The target was a hydrolase from Rickettsiales, possibly a single domain of it.

Target sequence: MTKNEILSYPEVKSLDSQCKKLVVLLHGLGSDGNDLIGLAPLMSREFPDCHFIAPHGVEKFDSAPYGRQWFSLNNRNPDYVRELVAKNTGLVTDIIQKKQAELNLTNKDTILIGFSQGTMMGLYLNFIQKEPFDSMVGFSGRLIAPQECINKTTPVCVIHGELDDVVDVSSMDETVEYLEKYDIPYSKYKIPNLTHSIDDRGIQFAIKFIKIGYYID

Starting minibinder: MEKMTFEEIKKAVKDLQENYTPELRGEVDERVDEFKEIIKTQDFTREEKAILLYAILGLEMKME

Folding the sequences together gives this model.
Amino acid sequence: MTKNEILSYPEVKSLDSQCKKLVVLLHGLGSDGNDLIGLAPLMSREFPDCHFIAPHGVEKFDSAPYGRQWFSLNNRNPDYVRELVAKNTGLVTDIIQKKQAELNLTNKDTILIGFSQGTMMGLYLNFIQKEPFDSMVGFSGRLIAPQECINKTTPVCVIHGELDDVVDVSSMDETVEYLEKYDIPYSKYKIPNLTHSIDDRGIQFAIKFIKIGYYID
Amino acid sequence: MEKMTFEEIKKAVKDLQENYTPELRGEVDERVDEFKEIIKTQDFTREEKAILLYAILGLEMKME
Repeated sequence: MTKNEILSYPEVKSLDSQCKKLVVLLHGLGSDGNDLIGLAPLMSREFPDCHFIAPHGVEKFDSAPYGRQWFSLNNRNPDYVRELVAKNTGLVTDIIQKKQAELNLTNKDTILIGFSQGTMMGLYLNFIQKEPFDSMVGFSGRLIAPQECINKTTPVCVIHGELDDVVDVSSMDETVEYLEKYDIPYSKYKIPNLTHSIDDRGIQFAIKFIKIGYYID
Repeated sequence: MEKMTFEEIKKAVKDLQENYTPELRGEVDERVDEFKEIIKTQDFTREEKAILLYAILGLEMKME
């Protein structure tokens, strides 16, 4: 698949005339950017200086003729999965950096928000950065840890449904343990009575989390 | 005005979160407000403020 085939993705321009931040929305396995861009209208009034993009996964979904993925999960061996994630990091970085250049923004102005496999990709991408992102919000995911944690500065928000039957909620504990090991600022929210999805409670928590970054700055 | 170190606030927030019950809501609300004022007025680094404020958010959510 060529880079040109995946560059056309949905986006929502900032409400303010001066765009100050970029929000990158990373969809789950078998979905695409057209699904996750739906978060933008739910958040844009709270963040009028943010431009939202929802790139499509860099690969075709393995299990259907439609949908996208960030990496294959056909072989779930942890070391193999880490290799696949690492392999695709450059393609994801290129998409983000191209939009950053168009908006005259950098990593310090960029917020990552992932769902499911998008969270796995986003966490990995975040921890390998020499230049920290503004923040990372992970919905319903798990940690695929890089061999070395380079970025220990970017605050991480971990949000997960208690009844998730696709990615078990115990995955939060593994991610939190990693964050505490490296003294990474973080917030977590285990949402009762929620399965593998994003609801308004999670969205409102993510908004509060992101707003702390504005307060500190 | 109460002064606290970074480690004291960090431990206090963790302890409140671990021991929280609804009967403590009012007491914990007051303590959270005190922590935020201390963080605002004392000379903490940016990294220290981040760790404390994000931890407080987690405690606040348990109270809701």

Nothing was measured at the bench; all structures and outcomes here are computed predictions.

The first variant was Lys40Leu + Ile51Thr + Tyr54Lys + Met61Arg. On binder helix 3, Tyr54 had lain against the target's Pro155, Pro185, Tyr186, Phe209 and Ile212, Ile51 against its Pro185, and Met61 against its Tyr189 and Phe205. Lys40, on helix 2, had grazed target Tyr215. The bottom line was far poorer predicted binding, with no reliable pose. Placing two positive charges against largely nonpolar surface was a plausible cause, though no edit was isolated.

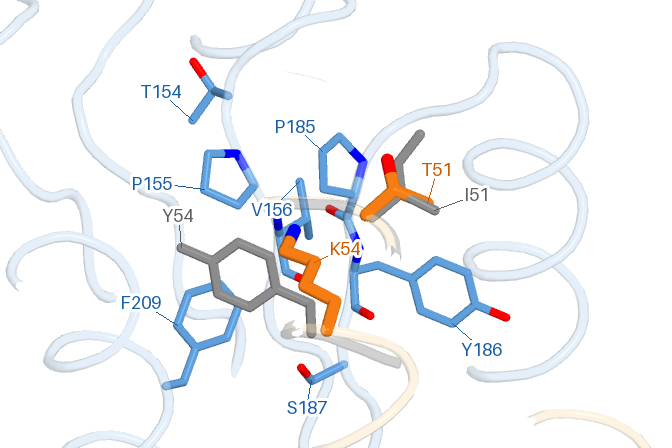
Tyr54Lys and Ile51Thr laid onto the starting pose near target Pro155, Pro185 and Phe209, with old side chains gray, new ones orange and target residues blue. Only one of the repeated predictions is pictured each time, with dashes for its possible hydrogen bonds; the text follows the consensus of the predictions, so the two can differ.

Lys49Arg + Tyr54Arg + Leu57Ile + Met61Leu lay wholly on helix 3, where Lys49 had brushed target Ile216 and Leu57 had nestled among target Phe205, Lys208, Phe209 and Ile212. This variant was predicted to be about as effective a binder as the start, which remained the running best. Arg54 touched only target Ile212, which Ile57 no longer reached, while Leu61 kept both aromatic partners. Binder Glu60 gained a salt bridge to target Lys208, perhaps offsetting the packing lost on target Pro185.

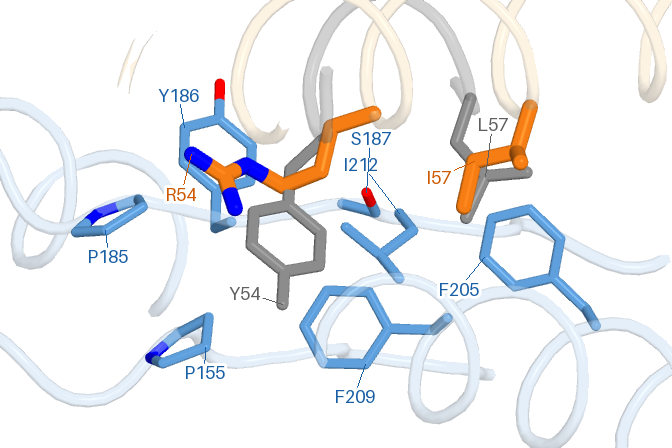
Tyr54Arg and Leu57Ile near target Phe205, Phe209 and Ile212.

Arg46Val + Ile51Val shortened Ile51 and replaced a helix 3 arginine that had leaned on target Ile216 and paired with target Asp217. The computed outcome was a loss of binding. Val51 still met target Pro185, but Val46 hardly reached target Ile216 and could form no salt bridge, making it the likelier cause.

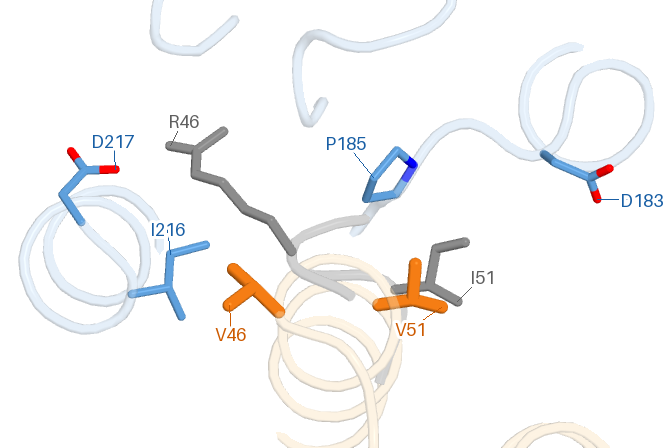
Arg46Val and Ile51Val near target Pro185, Ile216 and Asp217.

In Lys40Ile + Leu53Tyr + Ala55Leu + Leu57Gly, the newly edited helix 3 residues were Leu53, which had rested on target Tyr215 and Ile216, and Ala55, which had skimmed target Tyr186. The prediction was that this binder might well bind far less avidly. No dependable pose emerged. Glycine removed Leu57's packing surface and may have loosened the helix, while the larger residues at 53 and 55 may have crowded their neighbors.

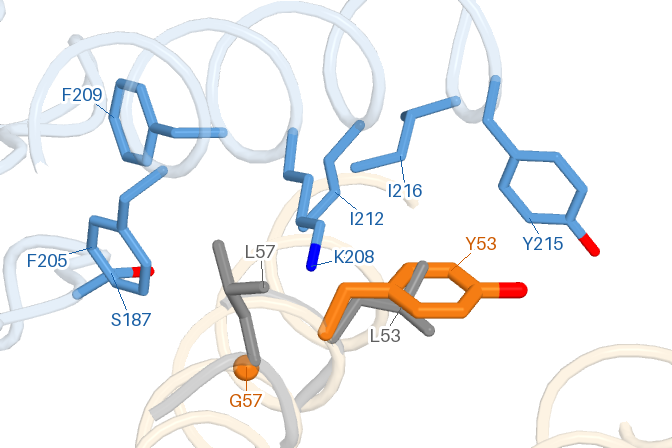
Leu53Tyr and Leu57Gly laid onto the starting pose near target Phe209, Ile212 and Tyr215.

Ala55Gly removed only the methyl group at the edge of target Tyr186. For the binder carrying it, modelled association was on par with the running best, and the edit was not kept. Gly55 made the same glancing contact, suggesting that the methyl had contributed little.

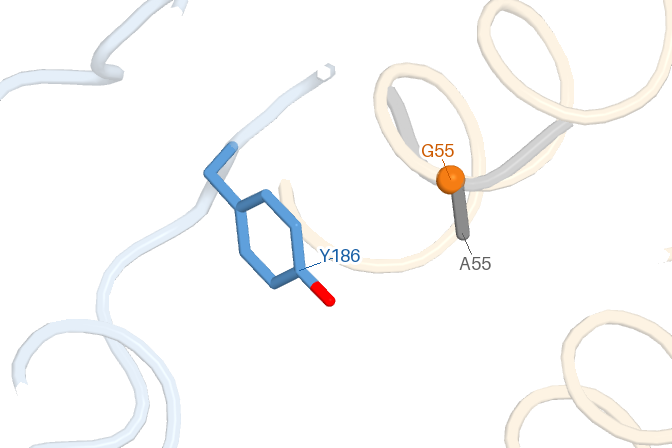
Ala55Gly beside target Tyr186.

Tyr54Arg was then made alone, replacing the ring that had spanned the target patch from Pro185 to Ile212. Predicted binding went up, and this variant became the running best. Arg54 gave up packing against target Pro185 and Tyr186, but kept the target's Pro155, Phe209 and Ile212 and the backbone hydrogen bond to its Ser187. It also hydrogen-bonded to the backbone of target Phe209. Arginine probably suited the site because its long stem could pack while its tip reached a carbonyl. The earlier companion edits had apparently masked this benefit.

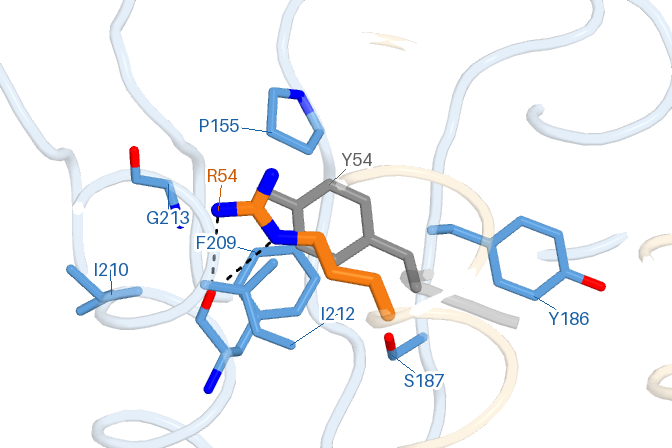
Tyr54Arg among target Pro155, Ser187, Phe209 and Ile212.

Lys10His + Glu64Gln changed a helix 1 lysine that had paired with target Asp183 and a terminal glutamate with no lasting target contact. The bottom line was improved predicted binding, and both edits were carried forward. Neither new residue held onto the target, but binder Lys14 traded its salt bridge with target Glu180 for packing against target Tyr186. Binder Gln17 met target Lys188, and binder Gly58 gained a backbone hydrogen bond to target Ser187. The helices may have settled differently; contacts at the edited positions did not explain the gain.

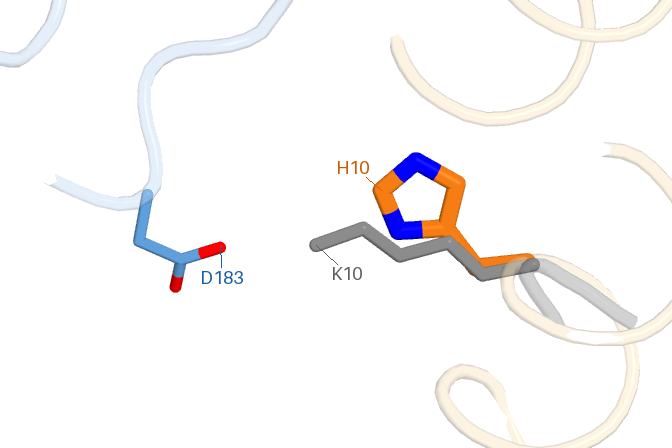
Lys10His near target Asp183.

Arg54Phe + Met61Ile replaced the arginine bonded to target Phe209 and the methionine lying on target Tyr189 and Phe205. As a variant of the running best, it was predicted to be a far weaker binder, and it could not be placed with confidence. Losing arginine's hydrogen bond or methionine's flexibility may have mattered, but the size of the drop was unexplained, since a similar ring had occupied position 54 at the start.

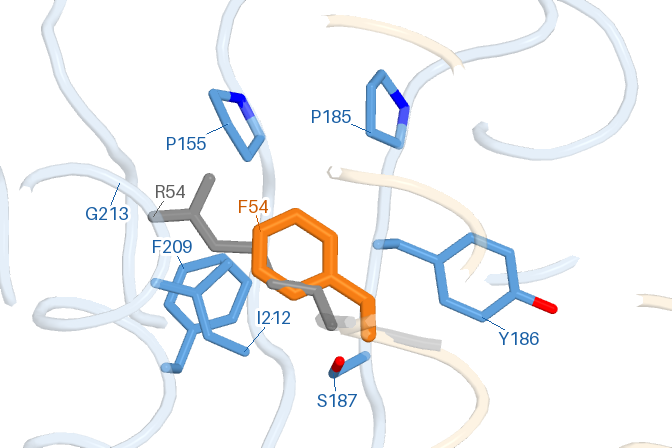
Arg54Phe near target Pro155, Pro185, Phe209 and Ile212.

Lys14His + Met61Asn altered the same methionine and the helix 1 lysine resting on target Tyr186. The modelled outcome was a large loss of binding. Yet His14 kept that contact and added a hydrogen bond, and Asn61 still met both aromatic rings, although binder Ala50 left target Ile216. The contacts explained little; burying a polar amide against aromatic rings may have been costly.

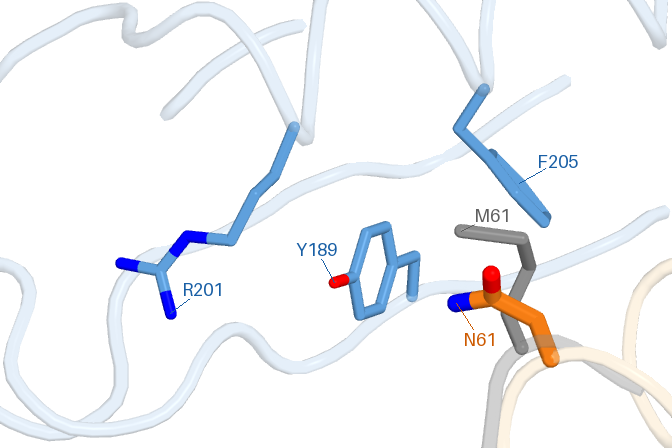
Met61Asn near target Tyr189, Arg201 and Phe205.

Glu18Phe replaced a helix 1 glutamate that had formed a salt bridge with target Lys188. With this edit, the binder was expected to bind far less avidly. Phe18 found no steady partner, and binder Lys14 swung from target Tyr186 back to target Glu180. The lost charge pair was the likely reason.

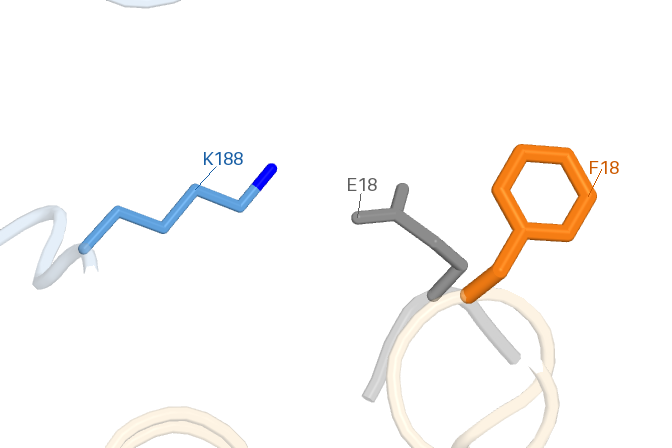
Glu18Phe near target Lys188.

Glu18Asp shortened that same partner of target Lys188 by one carbon. Predicted association was about level with the running best, so Glu18 stayed. Asp18 preserved the salt bridge. Taken with the phenylalanine result, this suggested that charge mattered more here than length.

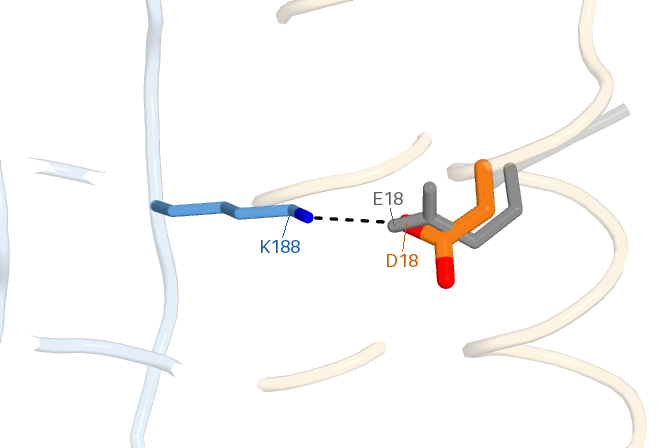
Glu18Asp near target Lys188.

Glu47His + Arg54Phe + Gly58Thr + Met61Ile combined the earlier pair with two more helix 3 edits. Glu47 had only grazed target Thr153 and Ile216, and Gly58 had made a backbone hydrogen bond to target Ser187. When all four were made, predicted binding went up, giving a new running best. His47 hydrogen-bonded to the backbone of target Asp183 and lay on target Pro185, while Thr58 packed against target Lys188 and bonded to its backbone. Phe54 covered the original tyrosine's patch, and Ile61 kept target Tyr189 and Phe205. Binder Lys14 and Arg46 regained salt bridges to target Glu180 and Asp217, respectively. Since Arg54Phe + Met61Ile had fared badly on the same background, the edits at 47 and 58, singly or together, made the difference, perhaps by anchoring the helix on either side of the ring.

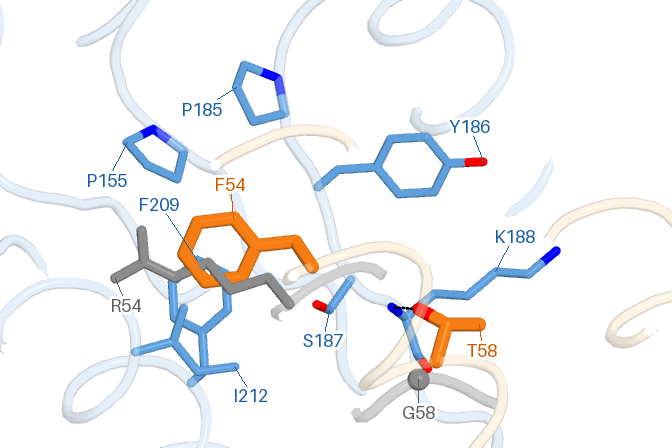
Arg54Phe and Gly58Thr near target Pro185, Ser187, Lys188 and Phe209.

Arg46Asp + Ile51Val + Ala55Glu + Leu57Arg changed the binder's contacts with target Asp217, Pro185, Tyr186 and the Phe205 patch, respectively. The bottom line was much poorer computed binding, with no trustworthy pose. Asp46 may have repelled target Asp217, and Arg57 would have brought charge into a nonpolar site beside target Lys208, but the effects could not be separated.

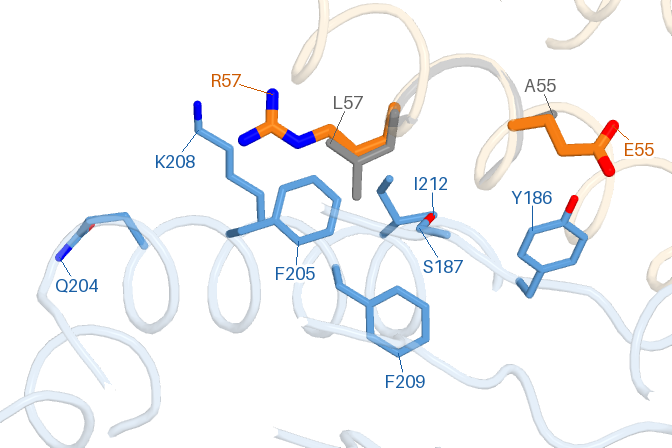
Leu57Arg and Ala55Glu laid onto the earlier pose near target Tyr186, Phe205 and Lys208.

Phe54Val + Thr58Lys replaced the central ring on the target's Phe209 patch and the threonine bonded to its Lys188. This variant was modelled as a far weaker binder than the running best. Val54 reached only target Pro185 and Tyr186, Lys58 made no lasting contact, and binder His47 lost its hydrogen bond. New contacts, including binder Arg46 with target Asp134, suggested a shifted helix. Valine was probably too small, and lysine poorly suited beside another lysine.

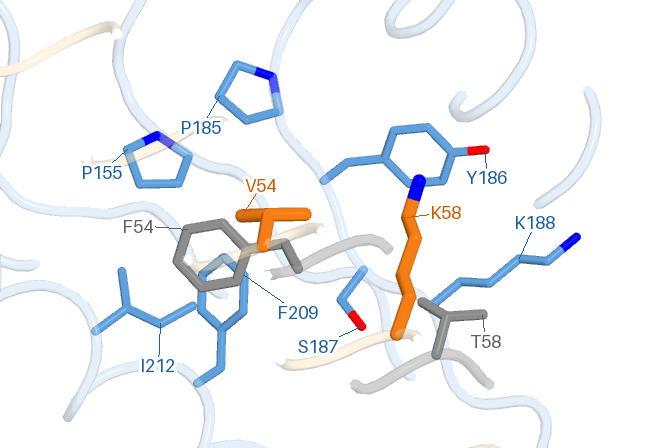
Phe54Val and Thr58Lys near target Pro185, Tyr186, Lys188 and Phe209.

Ile38Gln + Ala50Lys + Leu53Ala + Phe54Arg changed the central ring along with Ala50, which had sat on target Pro185, and Leu53, which had covered target Ile212, Tyr215 and Ile216. Ile38, on helix 2, had made no steady target contact. The predicted outcome was a large loss of binding, without a credible pose. Arginine had served at 54 before, so crowding at 50, lost packing at 53, a disturbed fold or the altered surroundings of 54 may have been responsible.

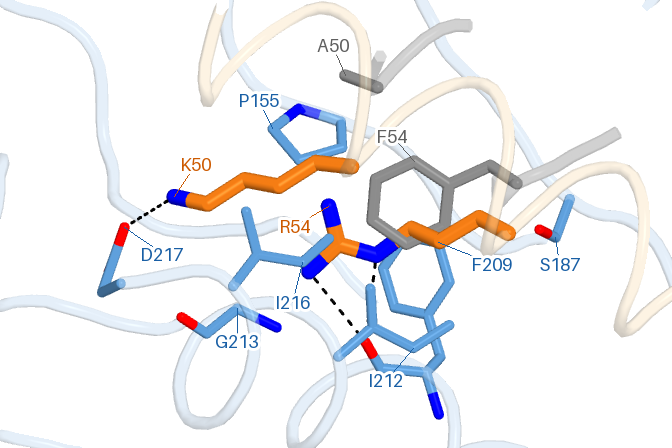
Phe54Arg and Ala50Lys near target Pro155, Phe209, Ile212 and Ile216.

The overall best design carried Lys10His + Glu47His + Tyr54Phe + Gly58Thr + Met61Ile + Glu64Gln. It had a confidently modelled interface and was predicted to bind far better than the start.

Final sequence: MEKMTFEEIHKAVKDLQENYTPELRGEVDERVDEFKEIIKTQDFTRHEKAILLFAILTLEIKMQ

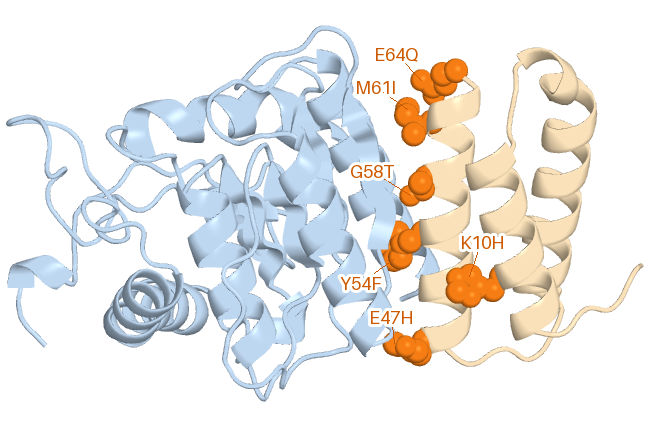
The final complex, with the target pale blue, the binder pale orange and side chains that differ from the start as orange spheres.

The predictions favored a binder whose helix 3 presented a mostly nonpolar face: Ala50 and Ile51 on target Pro185, leucines at 53 and 57 along the target helix from Phe205 to Ile216, and a hydrophobic residue at 61 against target Tyr189 and Phe205. Position 54 did best with a large side chain reaching target Pro155, Phe209 and Ile212. Arginine beat tyrosine there, while phenylalanine, tried with Ile61, was favored only alongside His47 and Thr58, which hydrogen-bonded to the target backbone.

Around that face, the predictions favored Arg46 opposite target Asp217, an acidic residue at 18 opposite target Lys188, and Lys14 near target Glu180 and Tyr186. The salt bridge from position 10 was dispensable. They disfavored swapping the acid at 18 for a nonpolar ring, as well as variants that put small residues at 53, 54 or 57, charged ones at 50, 57 or 58, or polar ones at 61. Apart from position 18, those warnings came from combined edits and were less certain for any one position.